Student: The target is an HTH araC/xylS-type domain-containing protein from Paenibacillus: MNYSPNYLTKVFRKETGVNFSDYLSEYRMNMAKQWLLETDMKIFEIAEKLKYNTPANFIRYFRKLGGTTPGQYRDSFLKK

The starting antibody Fv, numbered sequentially along each chain, is: VH: EVQLQQSGPELVKPGASVKISCKASGYIFTKSRINWMKQSPEKSLEWIGEISPRSGKTTDNQKFKAKATLTVDKSSSTAYMQLKSLTSEDSAVYYCARDEIGYWGQGTSVTVSS VL: DIVLTQSPASLAVSLGQRATISCRASESTENVENNIMQWYQQKPGQPPKVLIYATDILHSGVPARFSGSGSGTDFSLNIHPVEEDDIAMYFCQQSSKNRATFGGGTKLEIK

Predicted starting complex, target first:
């Protein structure tokens, strides 16, 4: 018995109260912020580990959600 | 404020070695990698390599692997680049820079004269 | 390594006009258009200063008259309107495969 991706997404939403795409995006953003602050991982290493297609897509997505690039985000905290 | 303060200019003879320092201040030294660049007299820029202050691990441009050795001293928040077996082709301005944009040292001029 | 070819090597522009500097990557890797392409300004006796990051994102404090664009192997820096303070060398830089390479530079002058 095979279930379509759309069906599985609907089941996830029903079971958890959030859609899977939003959950994945929030998880990736939280992990990215953690690694930016707690490690010296390069931006492309973070993008690869979080399975973004490209570093550029990761940078643009991070800026869209948070208002700053990953590099700017890390820099604002490293000054302390 | 973030600062990368490099050691002063060097005038040296062929065959000698030089060690350039890059002292970091205004941030947590182990949370950002240090890159080194060479700028030739005709203004071209080349990446030499980078070093992680946390681990001491380097990623080197193969062109410079036999020429340059990168080290750090965590206790003094200082990165070092040693250049060996100098020739006139090594005459340049050398920069250190923090990874992830924006903070370059003031540069160190190295002149190799016969 | 990815070779970056800038053109022109030297550019003279009247105040208030548009300056366009191009940077071409030697390879169209599967993700060249997604590389972090940066643009630097360097004035005499100073280290390079970042203008543009990730192809088209202005670095903090950079005037809006600077803009970047491009995809694939072809990228450009635009300055409009050109001001006297813009007299400098300009470099492109990419960092694919954990290796940085720089363009040869473009000297911008005022006519």
């Amino acid at each position: 018995m095979n279930y379509s991706p759309n069906y599985l997404t609907k089941v996830f939403r029903k079971e958890t109260g959030v859609n899977f795409s939003d959950y994945l995006s929030e998880y990736r953003m939280n992990m990215a912020k953690q690694w930016l602050l707690e490690t010296d991982m390069k931006i492309f290493e973070i993008a690869e580990k979080l399975k973004y297609n490209t570093p550029a897509n990761f940078i643009r997505y991070f800026r869209k959600l948070g208002g700053t690039t990953p590099g700017q985000y890390r820099d604002s905290f490293l000054k302390k | 404020e973030v600062q990368l303060q490099q050691s002063g200019p060097e005038l040296v003879k062929p065959g000698a070695s030089v060690k350039i320092s890059c002292k970091a201040s205004g941030y947590i030294f182990t949370k950002s990698r240090i890159n080194w660049m060479k700028q030739s007299p005709e203004k071209s820029l080349e990446w030499i390599g980078e070093i992680s202050p946390r681990s001491g691990k380097t990623t080197d441009n193969q062109k410079f692997k036999a020429k340059a050795t990168l080290t750090v001293d965590k206790s003094s928040s200082t990165a070092y680049m040693q250049l060996k077996s100098l020739t006139s082709e090594d005459s340049a301005v050398y920069y250190c820079a923090r990874d992830e944009i924006g903070y370059w040292g003031q540069g160190t001029s190295v002149t190799v004269s016969s | 390594d990815i070779v970056l070819t800038q053109s022109p090597a030297s550019l003279a522009v009247s105040l208030g006009q548009r300056a366009t500097i191009s940077c071409r990557a030697s390879e169209s890797t599967e993700n060249v258009e997604n590389n972090i392409m940066q643009w630097y300004q360097q004035k005499p006796g100073q280290p390079p200063k970042v203008l543009i990051y990730a192809t088209d994102i202005l670095h903090s404090g950079v005037p809006a008259r600077f803009s970047g664009s491009g995809s694939g192997t072809d990228f450009s820096l635009n300055i409009h309107p050109v001001e006297e303070d813009d007299i400098a060398m300009y470099f492109c830089q990419q960092s694919s495969k954990n290796r940085a390479t720089f363009g040869g530079g473009t000297k911008l002058e005022i006519k």

All structures and effects on binding here come from computed models of the complex, not from measurements.

What happens with asparagine in place of light-chain Tyr53?

Tutor: The variant ranks about the same, so the starting design remains the reference. This framework tyrosine rests against the target's Thr69 and hydrogen-bonds to it, whereas the shorter asparagine makes no lasting contact. Elsewhere, heavy-chain Ile101 comes to touch target Asp75. The tyrosine's bond appears dispensable.

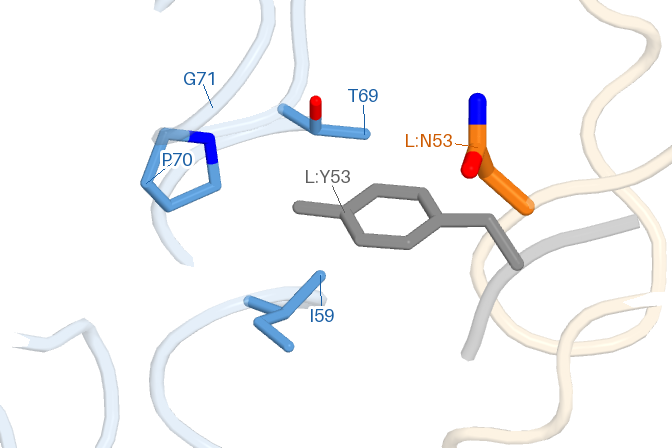
Asparagine (orange) in place of light-chain Tyr53 (gray), with target Ile59, Thr69, Pro70 and Gly71 in blue. Each close-up shows one of several predicted models, with close polar atoms joined by dashes; a bond that most other predictions lack is treated as absent in the text.

Student: What about tryptophan in place of heavy-chain Lys31?

Tutor: That ranks worse. The lysine, in CDR-H1, hydrogen-bonds to the backbone of target Leu37 and lies against Glu38 and Leu78. The tryptophan variant cannot be placed reliably, so it is only an inference that a bulky ring fits poorly where a flexible chain lay.

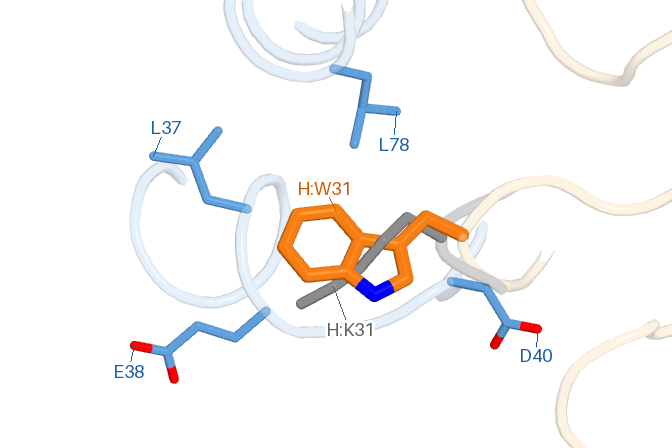
Tryptophan in place of heavy-chain Lys31, with target Leu37, Glu38, Asp40 and Leu78.

Student: And isoleucine in place of heavy-chain Ser52, together with glutamate in place of heavy-chain Tyr103?

Tutor: The pair ranks worse than the reference. Ser52 in CDR-H2 hydrogen-bonds to target Asp40, and Tyr103 in CDR-H3 to target Asp75 and Lys79. The variant's pose is uncertain. Isoleucine lacks serine's hydroxyl, and glutamate might be repelled by Asp75, but either substitution could be responsible.

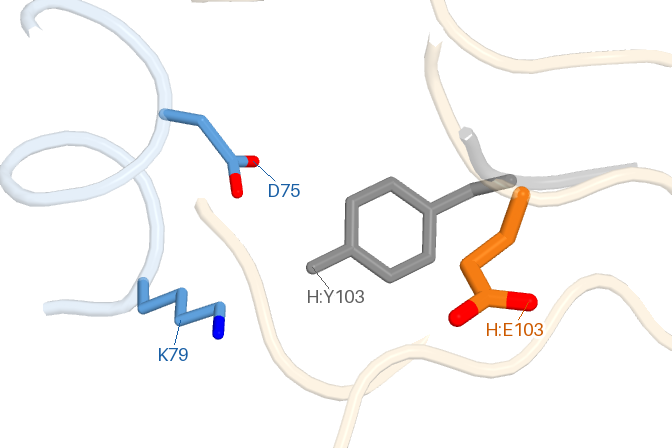
Glutamate in place of heavy-chain Tyr103, overlaid on the earlier design's pose, with target Asp75 and Lys79.

Student: How does leucine in place of light-chain Asp56 fare?

Tutor: The ranking hardly moves, and the reference stays. This CDR-L2 aspartate only grazes target Arg60, so there may be little to lose. The prediction is too unsure to say what leucine touches.

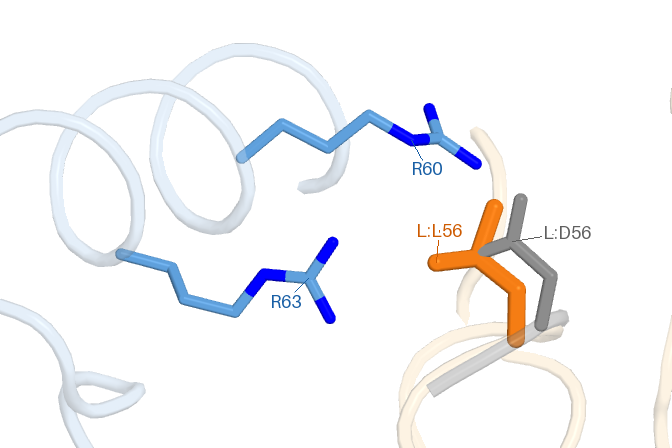
Leucine in place of light-chain Asp56, overlaid on the earlier design's pose, with target Arg60 and Arg63.

Student: Suppose the heavy chain has isoleucine in place of Lys31 and tyrosine in place of Arg33.

Tutor: It ranks about level, and neither is kept. Isoleucine gives up the bond to target Leu37 but nestles against Leu37, Thr39, Arg74 and Leu78. Arg33, also in CDR-H1, forms salt bridges with target Asp40 and Glu45 and bonds to the Asp40 backbone, while sitting near the like-charged Lys42. Tyrosine simply leans on Asp40 and Lys42. Meanwhile heavy-chain Arg54 reaches target Asp40, and light-chain Asn98 bonds to target Lys42. The gains and losses may cancel.

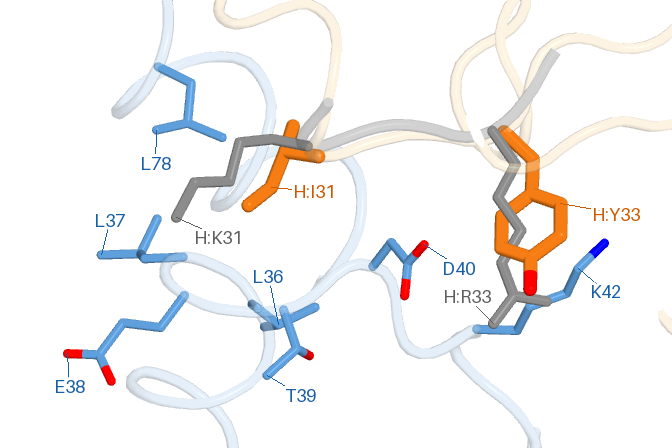
Isoleucine in place of heavy-chain Lys31 and tyrosine in place of heavy-chain Arg33, with target Leu37, Thr39, Asp40, Lys42 and Leu78.

Student: What of serine in place of light-chain Asn31, with histidine in place of light-chain Tyr53?

Tutor: There is no real change in rank, so the reference stands. Asn31 in CDR-L1 only brushes target Thr54, and serine finds no consistent partner. Histidine moves position 53's hydrogen bond and close contact from target Thr69 to Gln72, and heavy-chain Ile101 meets target Gly71 and Asp75.

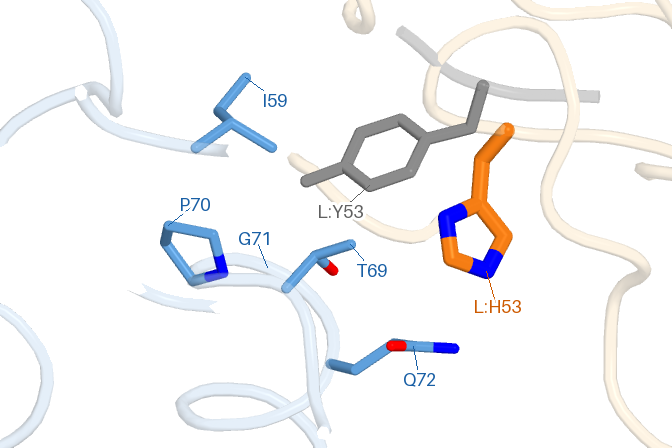
Histidine in place of light-chain Tyr53, with target Ile59, Thr69, Gly71 and Gln72.

Student: And lysine in place of heavy-chain Arg33?

Tutor: It ranks about the same and is not carried forward. Lysine keeps the positive charge that arginine offers target Asp40 and Glu45, but without a dependable pose it is unclear whether the salt bridges survive.

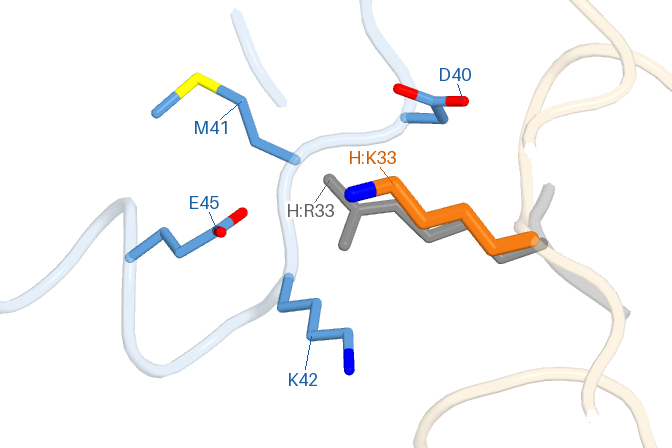
Lysine in place of heavy-chain Arg33, with target Asp40, Lys42 and Glu45.

Student: What does lysine in place of heavy-chain Arg98 do?

Tutor: This variant ranks better and becomes the reference. Either residue at this CDR-H3 position forms a salt bridge with target Asp75, but with lysine the antibody sits differently. Heavy-chain Ile28 now meets target Leu78, while light-chain Tyr53 and Ala54 meet target Ile59 and Ala56, respectively. On the heavy chain, Lys31 leaves target Leu78, Asp99 loses its salt bridge with target Lys42, and Tyr103 loses its bond to target Asp75. The local contact does not explain the gain, though the new hydrophobic contacts may contribute.

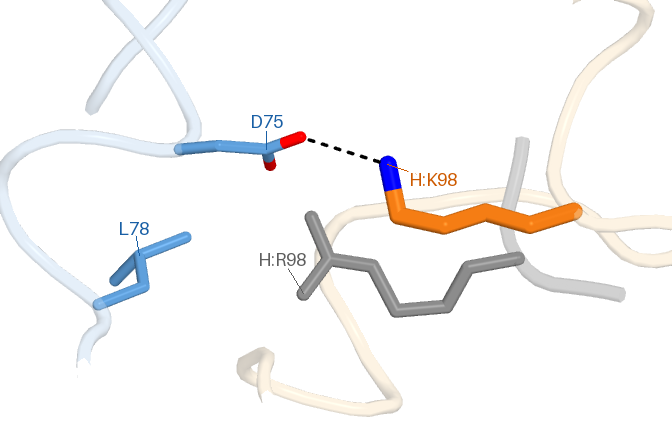
Lysine in place of heavy-chain Arg98, with target Asp75 and Leu78.

Student: How about histidine in place of heavy-chain Arg33?

Tutor: It ranks alongside the new reference, which keeps arginine. Histidine still touches target Lys42 but loses the bonds to Asp40 and Glu45. Removing a positive charge beside Lys42 plausibly offsets that loss.

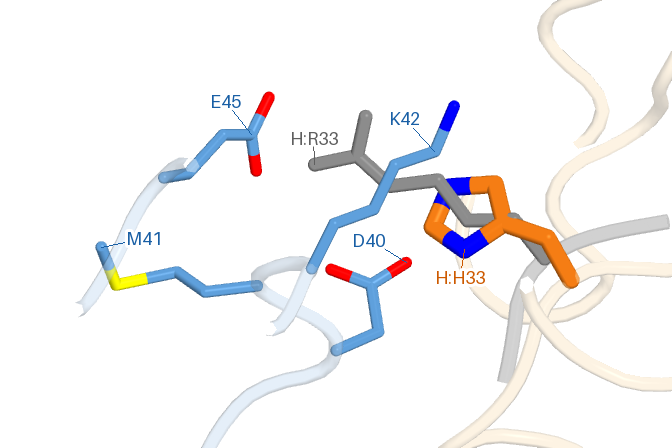
Histidine in place of heavy-chain Arg33, with target Asp40, Lys42 and Glu45.

Student: And phenylalanine in place of light-chain Tyr53?

Tutor: The rank is essentially unchanged, and tyrosine stays. Both rings lie against target Ile59, which suggests that the hydroxyl adds little in this pose.

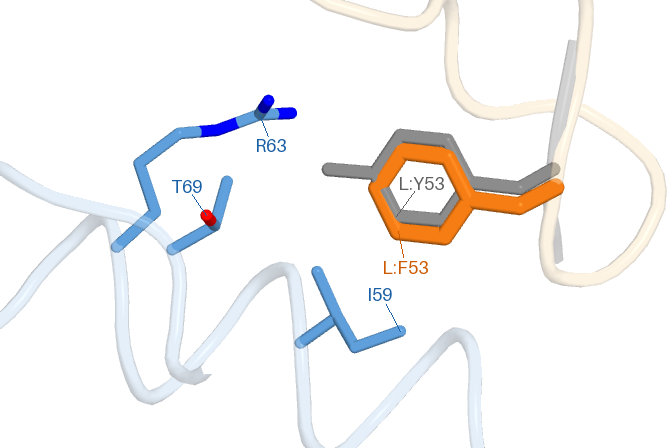
Phenylalanine in place of light-chain Tyr53, with target Ile59, Arg63 and Thr69.

Student: What happens with arginine in place of heavy-chain Lys31?

Tutor: It ranks far better, giving a new reference that also carries Lys98. Lysine at 31 touches target Leu37 and bonds to its backbone. Arginine keeps those contacts and adds hydrogen bonds to the backbones of target Arg74 and Phe77. It also lies along Arg74 and bonds to it through its own backbone. The likely reason is that its broad guanidinium group can donate to several carbonyls at once, here near the ends of target helices.

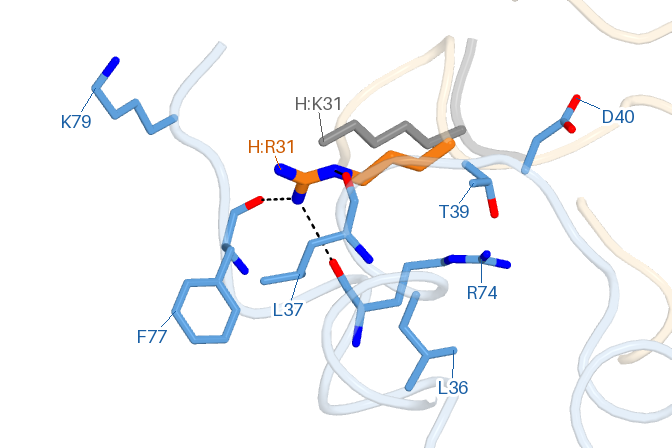
Arginine in place of heavy-chain Lys31, with target Leu37, Arg74, Phe77 and Lys79.

Student: And tyrosine in place of heavy-chain Arg31?

Tutor: That ranks far worse, so arginine stays. No trustworthy pose emerges, but a ring with a single hydroxyl probably cannot reproduce arginine's bonds to the target backbone. The tryptophan result fits that reading.

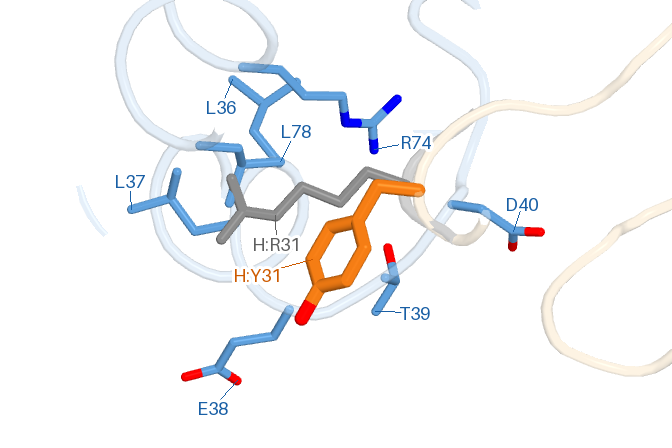
Tyrosine in place of heavy-chain Arg31, with target Leu37, Glu38, Arg74 and Leu78.

Student: What about histidine in place of heavy-chain Arg33, plus glutamate in place of heavy-chain Ile101?

Tutor: Together they rank better, and both enter the reference. Histidine gives up the salt bridges but hydrogen-bonds to target Asp40 and touches Lys42 without arginine's full charge. In CDR-H3, Ile101 has no stable contact, whereas glutamate bonds to target Thr69 and the Gln72 backbone, fitting against Gly71 and Gln72.

Neighbouring heavy-chain Glu100 trades its contact with target Lys42 and its bond to the Ile43 backbone for contact with Gly71 and a salt bridge with Arg74. It also replaces heavy-chain Asp99 as the like charge near target Asp75. Since histidine alone makes no difference on an earlier reference, Glu101 is the likelier contributor, but no variant isolates it.

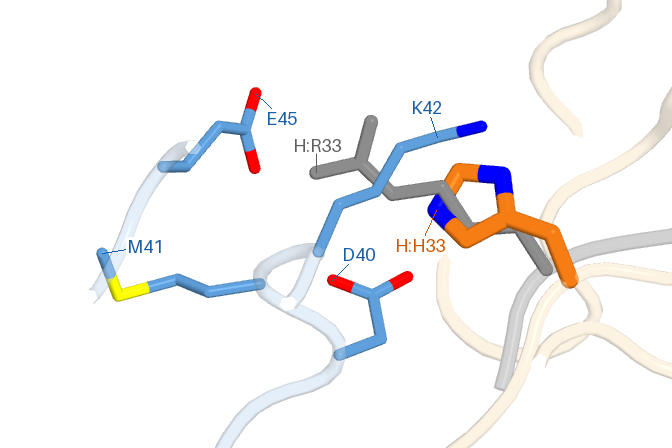
Histidine in place of heavy-chain Arg33, with target Asp40, Met41, Lys42 and Glu45.

Student: How does glutamate in place of light-chain Asp56 fare?

Tutor: It ranks roughly level and is not kept. In the reference, aspartate already forms a salt bridge with target Arg60. The longer glutamate preserves it and presses against target Ala56 and Arg60, and light-chain Ile57 also reaches Ala56. These extra contacts bring no evident benefit.

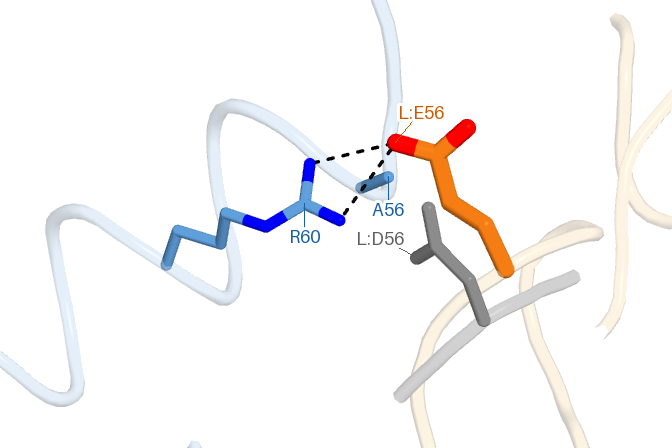
Glutamate in place of light-chain Asp56, with target Ala56 and Arg60.

Student: And arginine in place of light-chain Glu33, along with glutamate in place of light-chain Asp56?

Tutor: The combination ranks about the same, leaving the reference as it is. Glu33 in CDR-L1 skims target Pro55, while arginine rests against target Glu48. Glu56 keeps the bridge to target Arg60 and, like light-chain Ile57, touches Ala56. Heavy-chain Glu100 regains its bond to the target's Ile43 backbone and leaves Gly71, Arg74 and Asp75, shedding both an attraction and a repulsion.

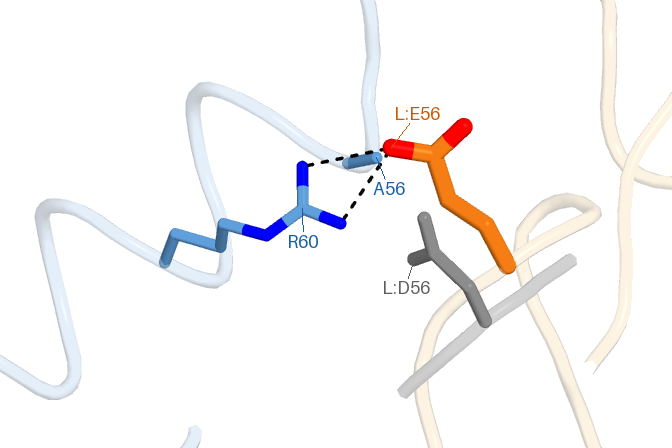
Glutamate in place of light-chain Asp56 in the paired variant, with target Ala56 and Arg60.

Student: Which design ranks best overall?

Tutor: The one with heavy-chain Arg31, His33, Lys98 and Glu101 and the original light chain. It ranks far better than the start, although its predicted interface is only moderately confident. Its sequence is: VH: EVQLQQSGPELVKPGASVKISCKASGYIFTRSHINWMKQSPEKSLEWIGEISPRSGKTTDNQKFKAKATLTVDKSSSTAYMQLKSLTSEDSAVYYCAKDEEGYWGQGTSVTVSS VL: DIVLTQSPASLAVSLGQRATISCRASESTENVENNIMQWYQQKPGQPPKVLIYATDILHSGVPARFSGSGSGTDFSLNIHPVEEDDIAMYFCQQSSKNRATFGGGTKLEIK

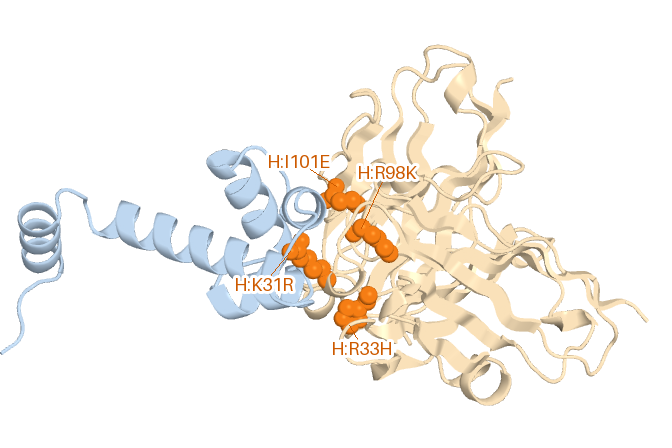
The whole final complex, with the target pale blue, the binder pale orange and the side chains that differ from the start as orange spheres.

Student: What does this target want from a binder?

Tutor: The predictions most clearly favor arginine at heavy-chain 31, which in the final model bonds to the backbones of target Leu37, Arg74, Phe77 and Lys79. They prefer lysine to arginine at heavy-chain 98, opposite target Asp75. They also favor heavy-chain His33 and Glu101 together, as hydrogen-bond partners for target Asp40 and for Thr69 and Gln72, respectively.

Around these, the model pairs binder acids with target bases: heavy-chain Glu50 and Asp99 with Lys42, heavy-chain Glu100 with Arg74, and light-chain Asp56 with Arg60. Light-chain Tyr53 and Ile57 cover the target's hydrophobic Ile59, though the light-chain substitutions tried make little difference. The predictions argue against large aromatic rings at heavy-chain 31, and against combining isoleucine at heavy-chain 52 with glutamate at heavy-chain 103.